Mutating a nanobody against a DUF721 domain-containing protein

The target is a DUF721 domain-containing protein from Candidatus Uhrbacteria.

Target sequence: MGMSSMKQLVRRQIQRKQFGTAITSSQIVGWGNEFLRDVLPFDKDADARVISYKDGFLKIVTKSGSTTQYLKEFEEELRNRMMEKFQDTKLEKVIFQINRALLEELL

Starting nanobody, numbered sequentially along the chain: EVQLVESGGGLVQTGDSLRLSCAASGSDVSNEKVAWFRQAPGKQRELVARVNPDGSTSYADFAKVRFTISRDTAKQTVYLQMSSLRPEDTAVYYCAVDVARRSYWGQGTQVTVSS

Every structure and effect here came from comparing computer predictions, and none was measured.

The first candidate, S103N, was predicted to be a worse binder than the starting design. In the nanobody's CDR3, Ser103 had hydrogen-bonded to the backbone of target Asp38, Leu40 and Phe42. The asparagine version could not be placed reliably, so the cause stayed unclear.

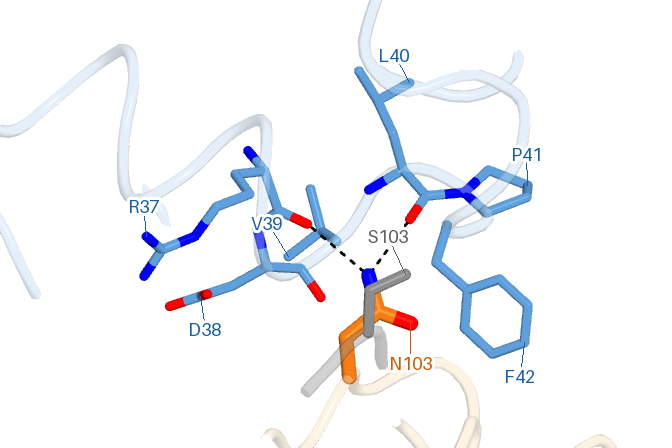
S103N beside target Arg37 through Phe42, with the old side chain gray, the new one orange and target residues blue. Each close-up shows one of several predicted models, with close polar atoms joined by dashes; the text goes by what most predictions agree on, which may be fewer bonds.

In simulations, R50Y with R102N was predicted to bind less favorably than the start. Arg50 in CDR2 had touched target Phe42 and formed a salt bridge with Asp43, while Arg102 in CDR3 had touched target Val39 and paired with Glu77. Both positive charges went at once and no dependable complex emerged, so neither mutation could be blamed alone.

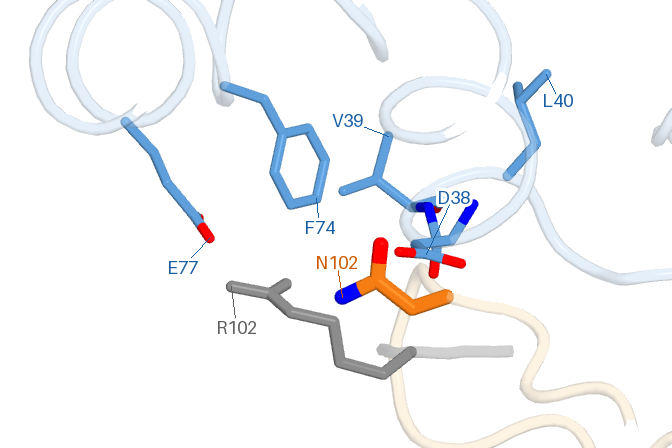
R102N laid onto the earlier pose, near target Val39, Phe74 and Glu77.

With D98N, predicted binding weakened. Asp98 in CDR3 had rested against target Pro41 and Phe42 and hydrogen-bonded to the Phe42 backbone. Asparagine has nearly the same shape, yet its binding mode was uncertain, suggesting that the carboxylate mattered.

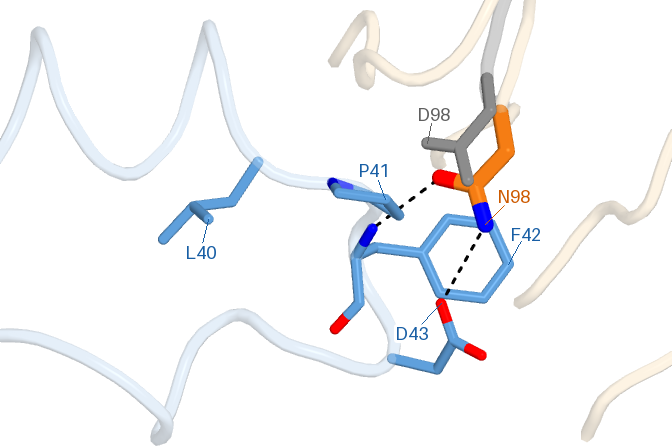
D98N next to target Leu40, Pro41, Phe42 and Asp43.

The calculations indicated that D98E disfavored complex formation. Glutamate kept the charge but added a methylene, and it too left the complex unsettled. The site beside target Phe42 apparently wanted both aspartate's charge and its short reach.

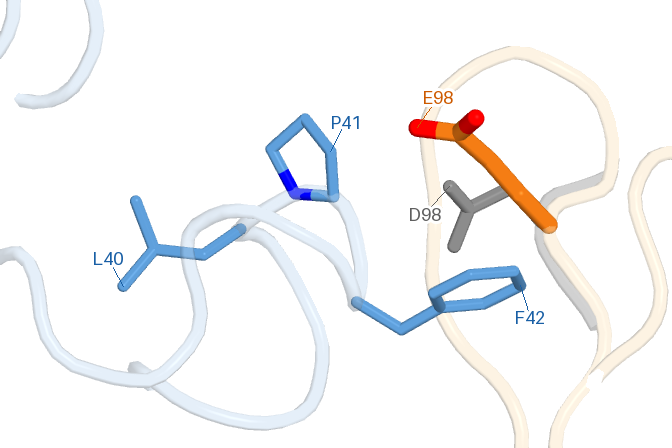
D98E overlaid on the earlier pose, beside target Leu40, Pro41 and Phe42.

The S30D candidate was a better predicted binder than the start and became the best design so far. Neither serine nor aspartate at this CDR1 position made a lasting contact with the target. The nanobody's framework Arg45 newly leaned on target Arg37, but the contacts offered no direct explanation.

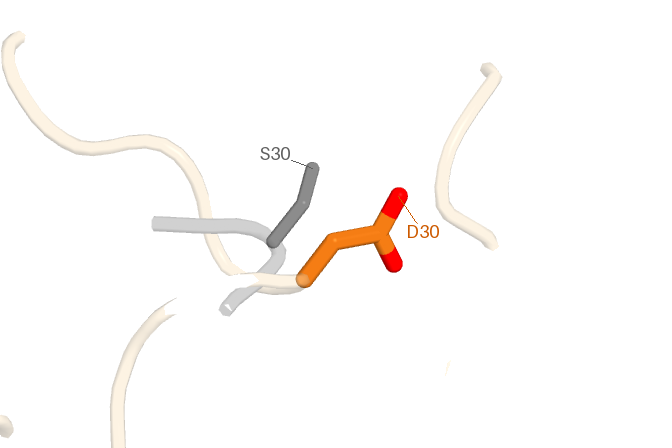
S30D with the old nanobody laid onto the new pose, and no target residue near enough to draw.

V34F with R50T was computed to bind more favorably than the best design so far, and both were kept. Position 34 in CDR1 only grazed target Phe42 before and after. Thr50 gave up arginine's contacts with target Phe42 and Asp43, so that salt bridge was evidently dispensable. Nanobody Arg45 also lost a close approach to the like charge of target Arg37. That may have helped, but the credit could not be divided between the mutations.

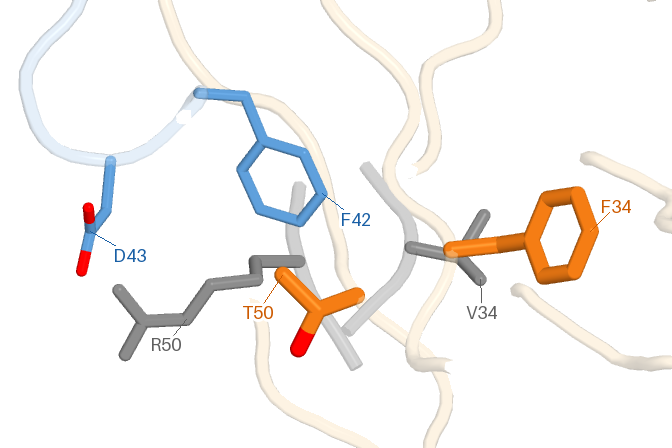
R50T and V34F with target Phe42 and Asp43.

With A35G, modelled binding fell below that of the best design so far. The methyl of Ala35 in CDR1 had pressed against target Phe42, whereas glycine hardly reached it, probably leaving a gap beside the ring. The like-charge approach between nanobody Arg45 and target Arg37 also returned.

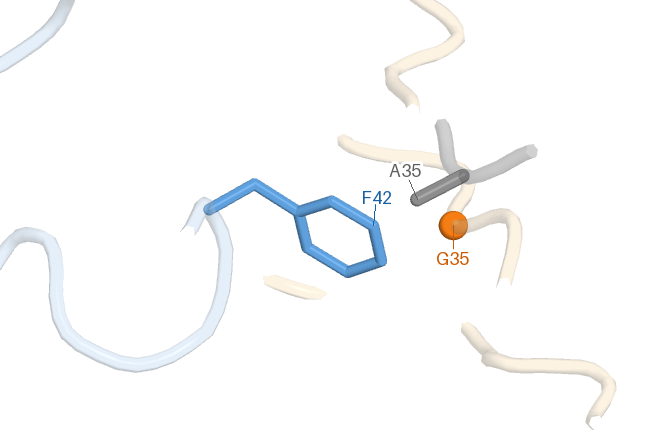
A35G beside target Phe42.

S103N, now on top of S30D, V34F and R50T, was calculated to favor complex formation strongly and was carried forward. Asn103 kept serine's hydrogen bonds to the backbone of target Asp38 and Leu40, traded the Phe42 backbone bond for one to Arg37, and packed against Phe42. An amide can both donate and accept hydrogen bonds, which plausibly suited this exposed backbone.

Elsewhere, nanobody Phe37 and Arg45 settled against target Asp45, and nanobody Leu47 reached Phe42, while Asp98 and Trp105 lost some of their target contacts. Since the same mutation had hurt the starting design, its value seemed to depend on the rest of the nanobody.

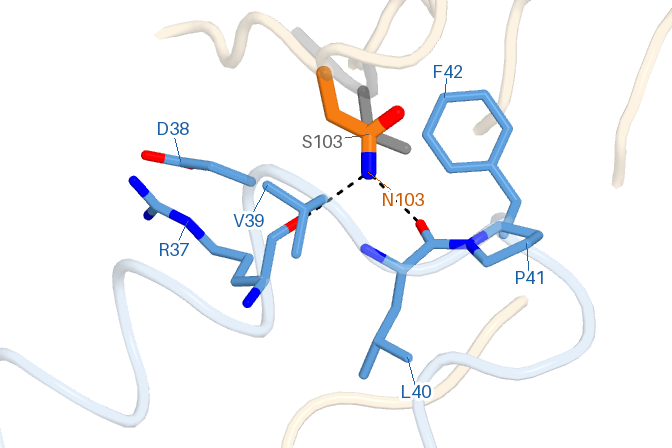
S103N along target Arg37, Asp38, Val39, Leu40, Pro41 and Phe42.

The candidate combining A35S and A96Y was predicted to be a far worse binder than the best design so far. Ala35 and CDR3's Ala96 had both lain against target Phe42, and their replacement left no trustworthy complex. A polar hydroxyl at 35, a bulky ring at 96, or both could have spoiled that nonpolar pocket.

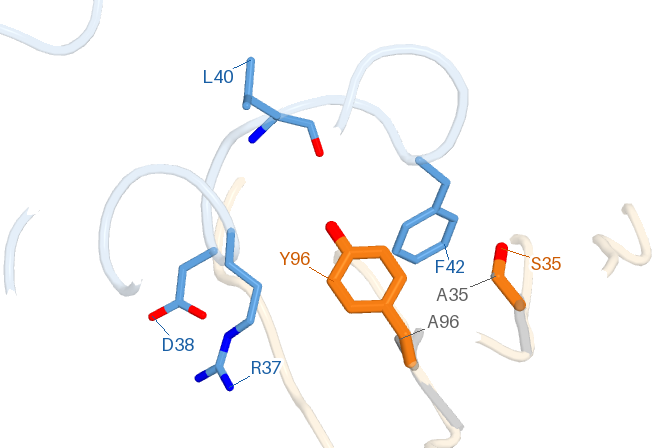
A96Y and A35S laid onto the earlier pose, near target Arg37, Leu40 and Phe42.

In simulations, K33F was predicted to bind far less favorably. Lys33 in CDR1 had packed against target Phe42, and the mutant could not be placed with confidence. Perhaps a rigid ring could not fit where lysine's flexible chain had, or the charge mattered near this acidic target loop.

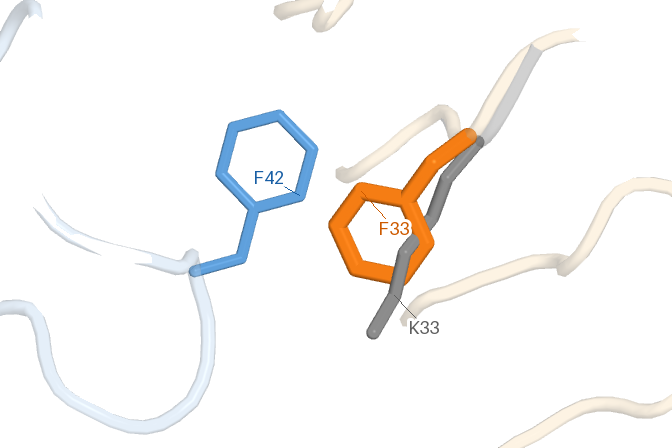
K33F superimposed on the earlier pose, beside target Phe42.

With N103T, predicted binding dropped sharply. No reliable arrangement replaced Asn103's hydrogen bonds to the backbone of target Arg37, Asp38 and Leu40. Since serine had been workable, threonine's extra methyl, branching close to the main chain, was a likelier problem than its hydroxyl.

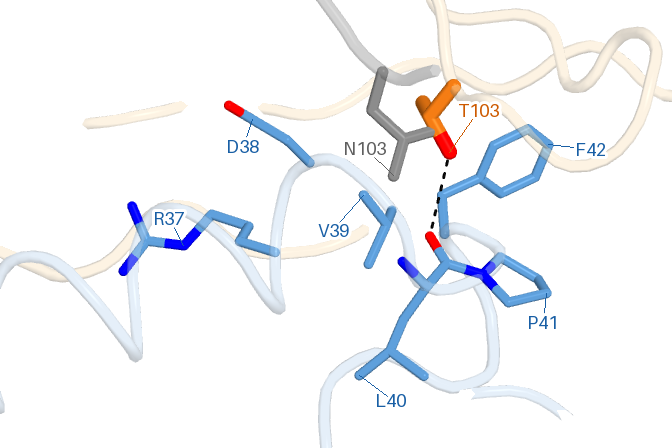
N103T alongside target Arg37 through Phe42.

The calculations indicated that A96F strongly disfavored the complex. Ala96 had touched target Phe42, and the larger residue gave no convincing binding mode. A ring here probably took the space that Phe42 needed, so A96Y alone might have been enough to upset the earlier pair.

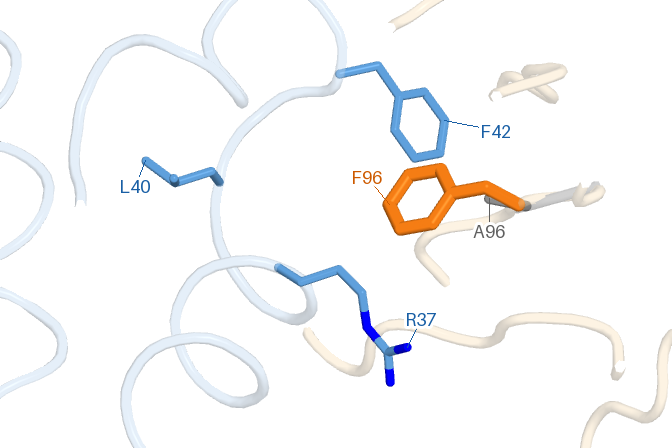
A96F laid onto the earlier pose, with target Arg37, Leu40 and Phe42.

The R102A candidate was a much worse binder in the predictions. Arg102 had by now been resting on target Phe74 while forming its salt bridge with Glu77. Alanine could supply neither the reach nor the polar group, which likely explained why no well-defined complex formed.

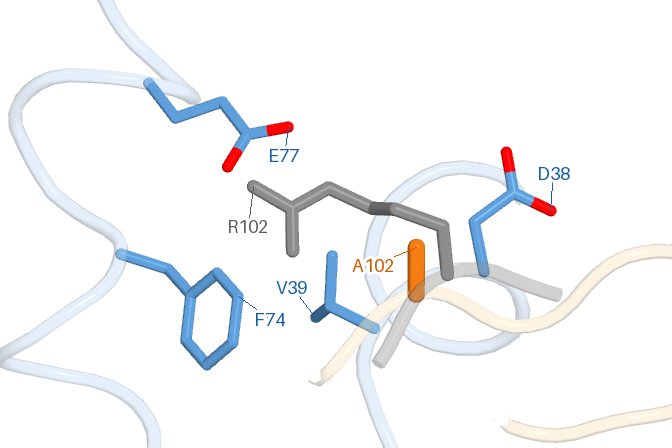
R102A near target Asp38, Val39, Phe74 and Glu77.

N103K was computed to bind less favorably than the best design so far. Lys103 kept the same target partners as asparagine and even added a salt bridge to target Asp45, so the contacts did not explain the loss. Stripping water from a charged amine may have cost more than the bridge repaid.

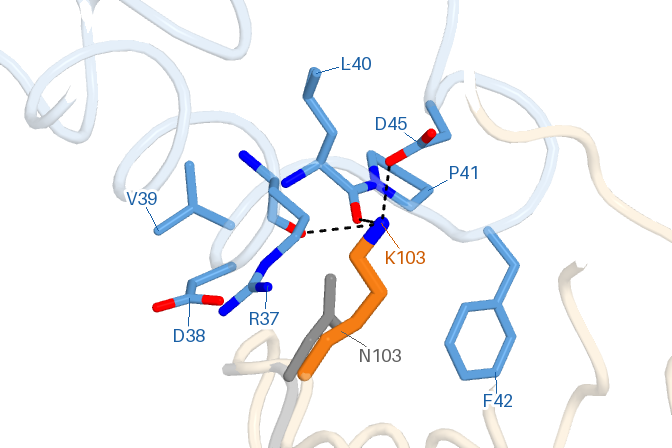
N103K with target Arg37 through Phe42 and Asp45.

With R102H, predicted binding improved, and the mutation was kept. His102 gave up arginine's salt bridge and its contact with target Phe74, instead packing against Glu77 and hydrogen-bonding to it. Set beside the alanine result, this suggested that Glu77 needed a polar partner within reach, though not necessarily a charged one.

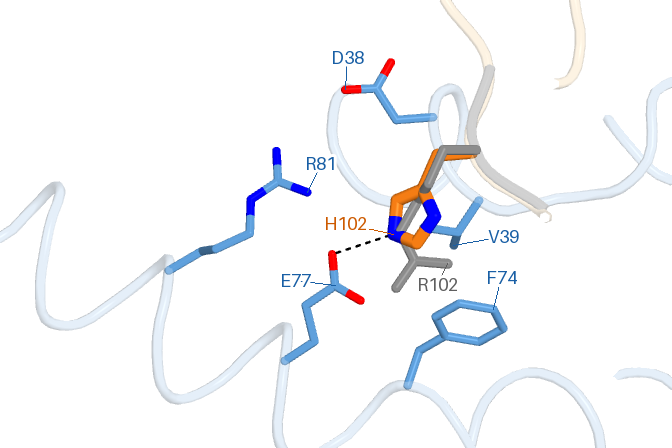
R102H among target Val39, Phe74, Glu77 and Arg81.

F34I with R101K was calculated to be roughly neutral toward complex formation, and neither was adopted. Ile34 only brushed target Phe42, as phenylalanine had. In CDR3, Lys101 reproduced arginine's salt bridge with target Glu73 and its packing on Phe74, so either long, positive side chain seemed to serve.

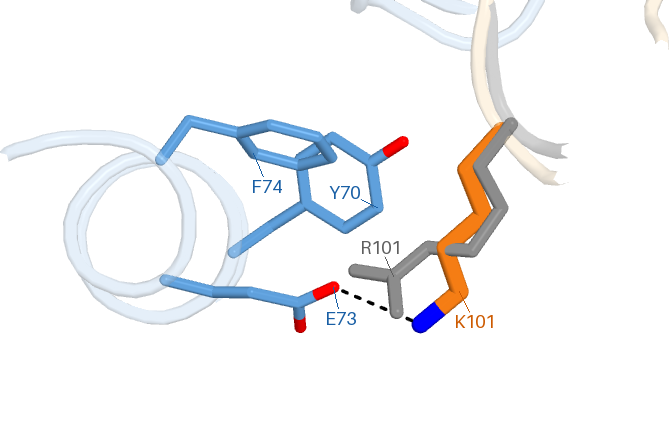
R101K near target Tyr70, Glu73 and Phe74.

The T50I candidate was predicted to bind about as well as the best design so far, and threonine stayed. Thr50 had by this stage come to touch target Phe42, and isoleucine kept that contact while also reaching Asp43. A nonpolar group presumably gained little from meeting a carboxylate.

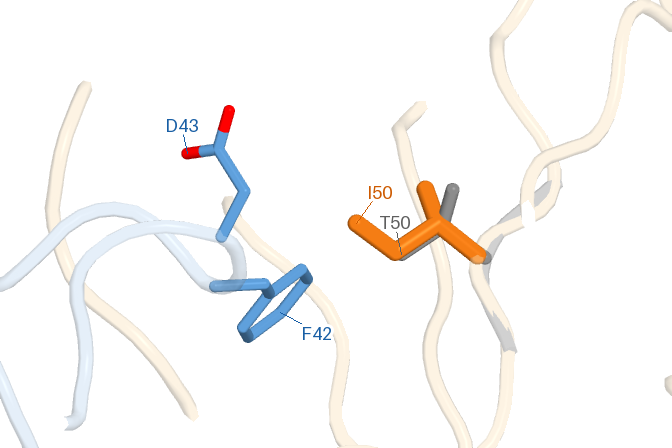
T50I beside target Phe42 and Asp43.

From the simulations, A35I was expected to bind far less favorably. Where Ala35 had fitted against target Phe42, the branched isoleucine yielded no credible complex, probably through crowding. With glycine also worse, this spot appeared sized for a methyl group.

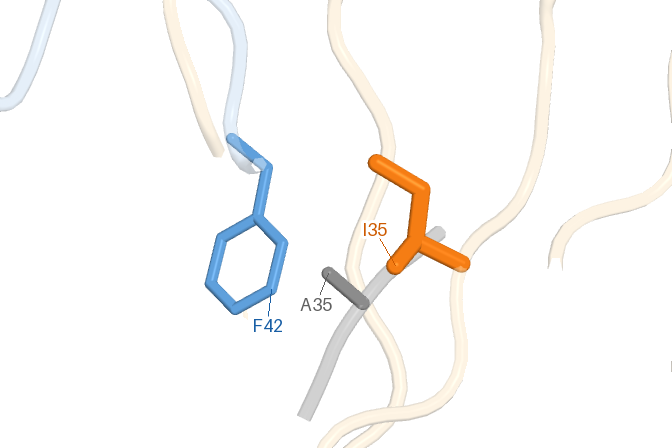
A35I laid onto the earlier pose, next to target Phe42.

The best design overall carried S30D, V34F, R50T, R102H and S103N. It was predicted to bind far better than the start, with a confidently modelled interface.

Final sequence: EVQLVESGGGLVQTGDSLRLSCAASGSDVDNEKFAWFRQAPGKQRELVATVNPDGSTSYADFAKVRFTISRDTAKQTVYLQMSSLRPEDTAVYYCAVDVARHNYWGQGTQVTVSS

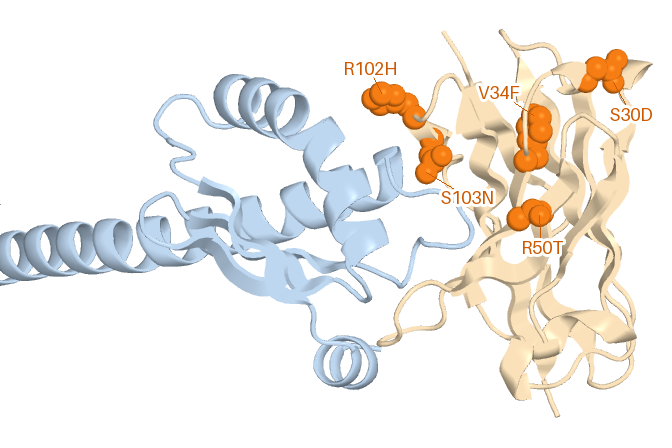
The whole final complex, with the target pale blue, the nanobody pale orange and the side chains that differ from the start as orange spheres.

The predictions favored, above all, a snug pocket for target Phe42, lined by nanobody Lys33, Ala35, Phe37, Leu47, Thr50, Ala96, Asp98 and Asn103. Alanine was preferred at 35 and 96, lysine at 33 and aspartate at 98, while 50 accepted threonine or isoleucine. Along the backbone of target Arg37 to Leu40, they favored asparagine at 103 once the earlier mutations were present. Target Glu73 and Phe74 suited a long positive residue at 101, and target Glu77 a hydrogen-bonding partner at 102, with histidine best among those tried. Framework Gln44, Arg45 and Trp105 made further contacts, including ones to target Leu107, Asp45 and Arg37 respectively, but were never varied.

The predictions disfavored bulk at 35 or 96, glycine at 35, phenylalanine at 33, asparagine or glutamate at 98, alanine at 102, and threonine or lysine at 103. Around this target, a close fit appeared to count for more than an extra salt bridge.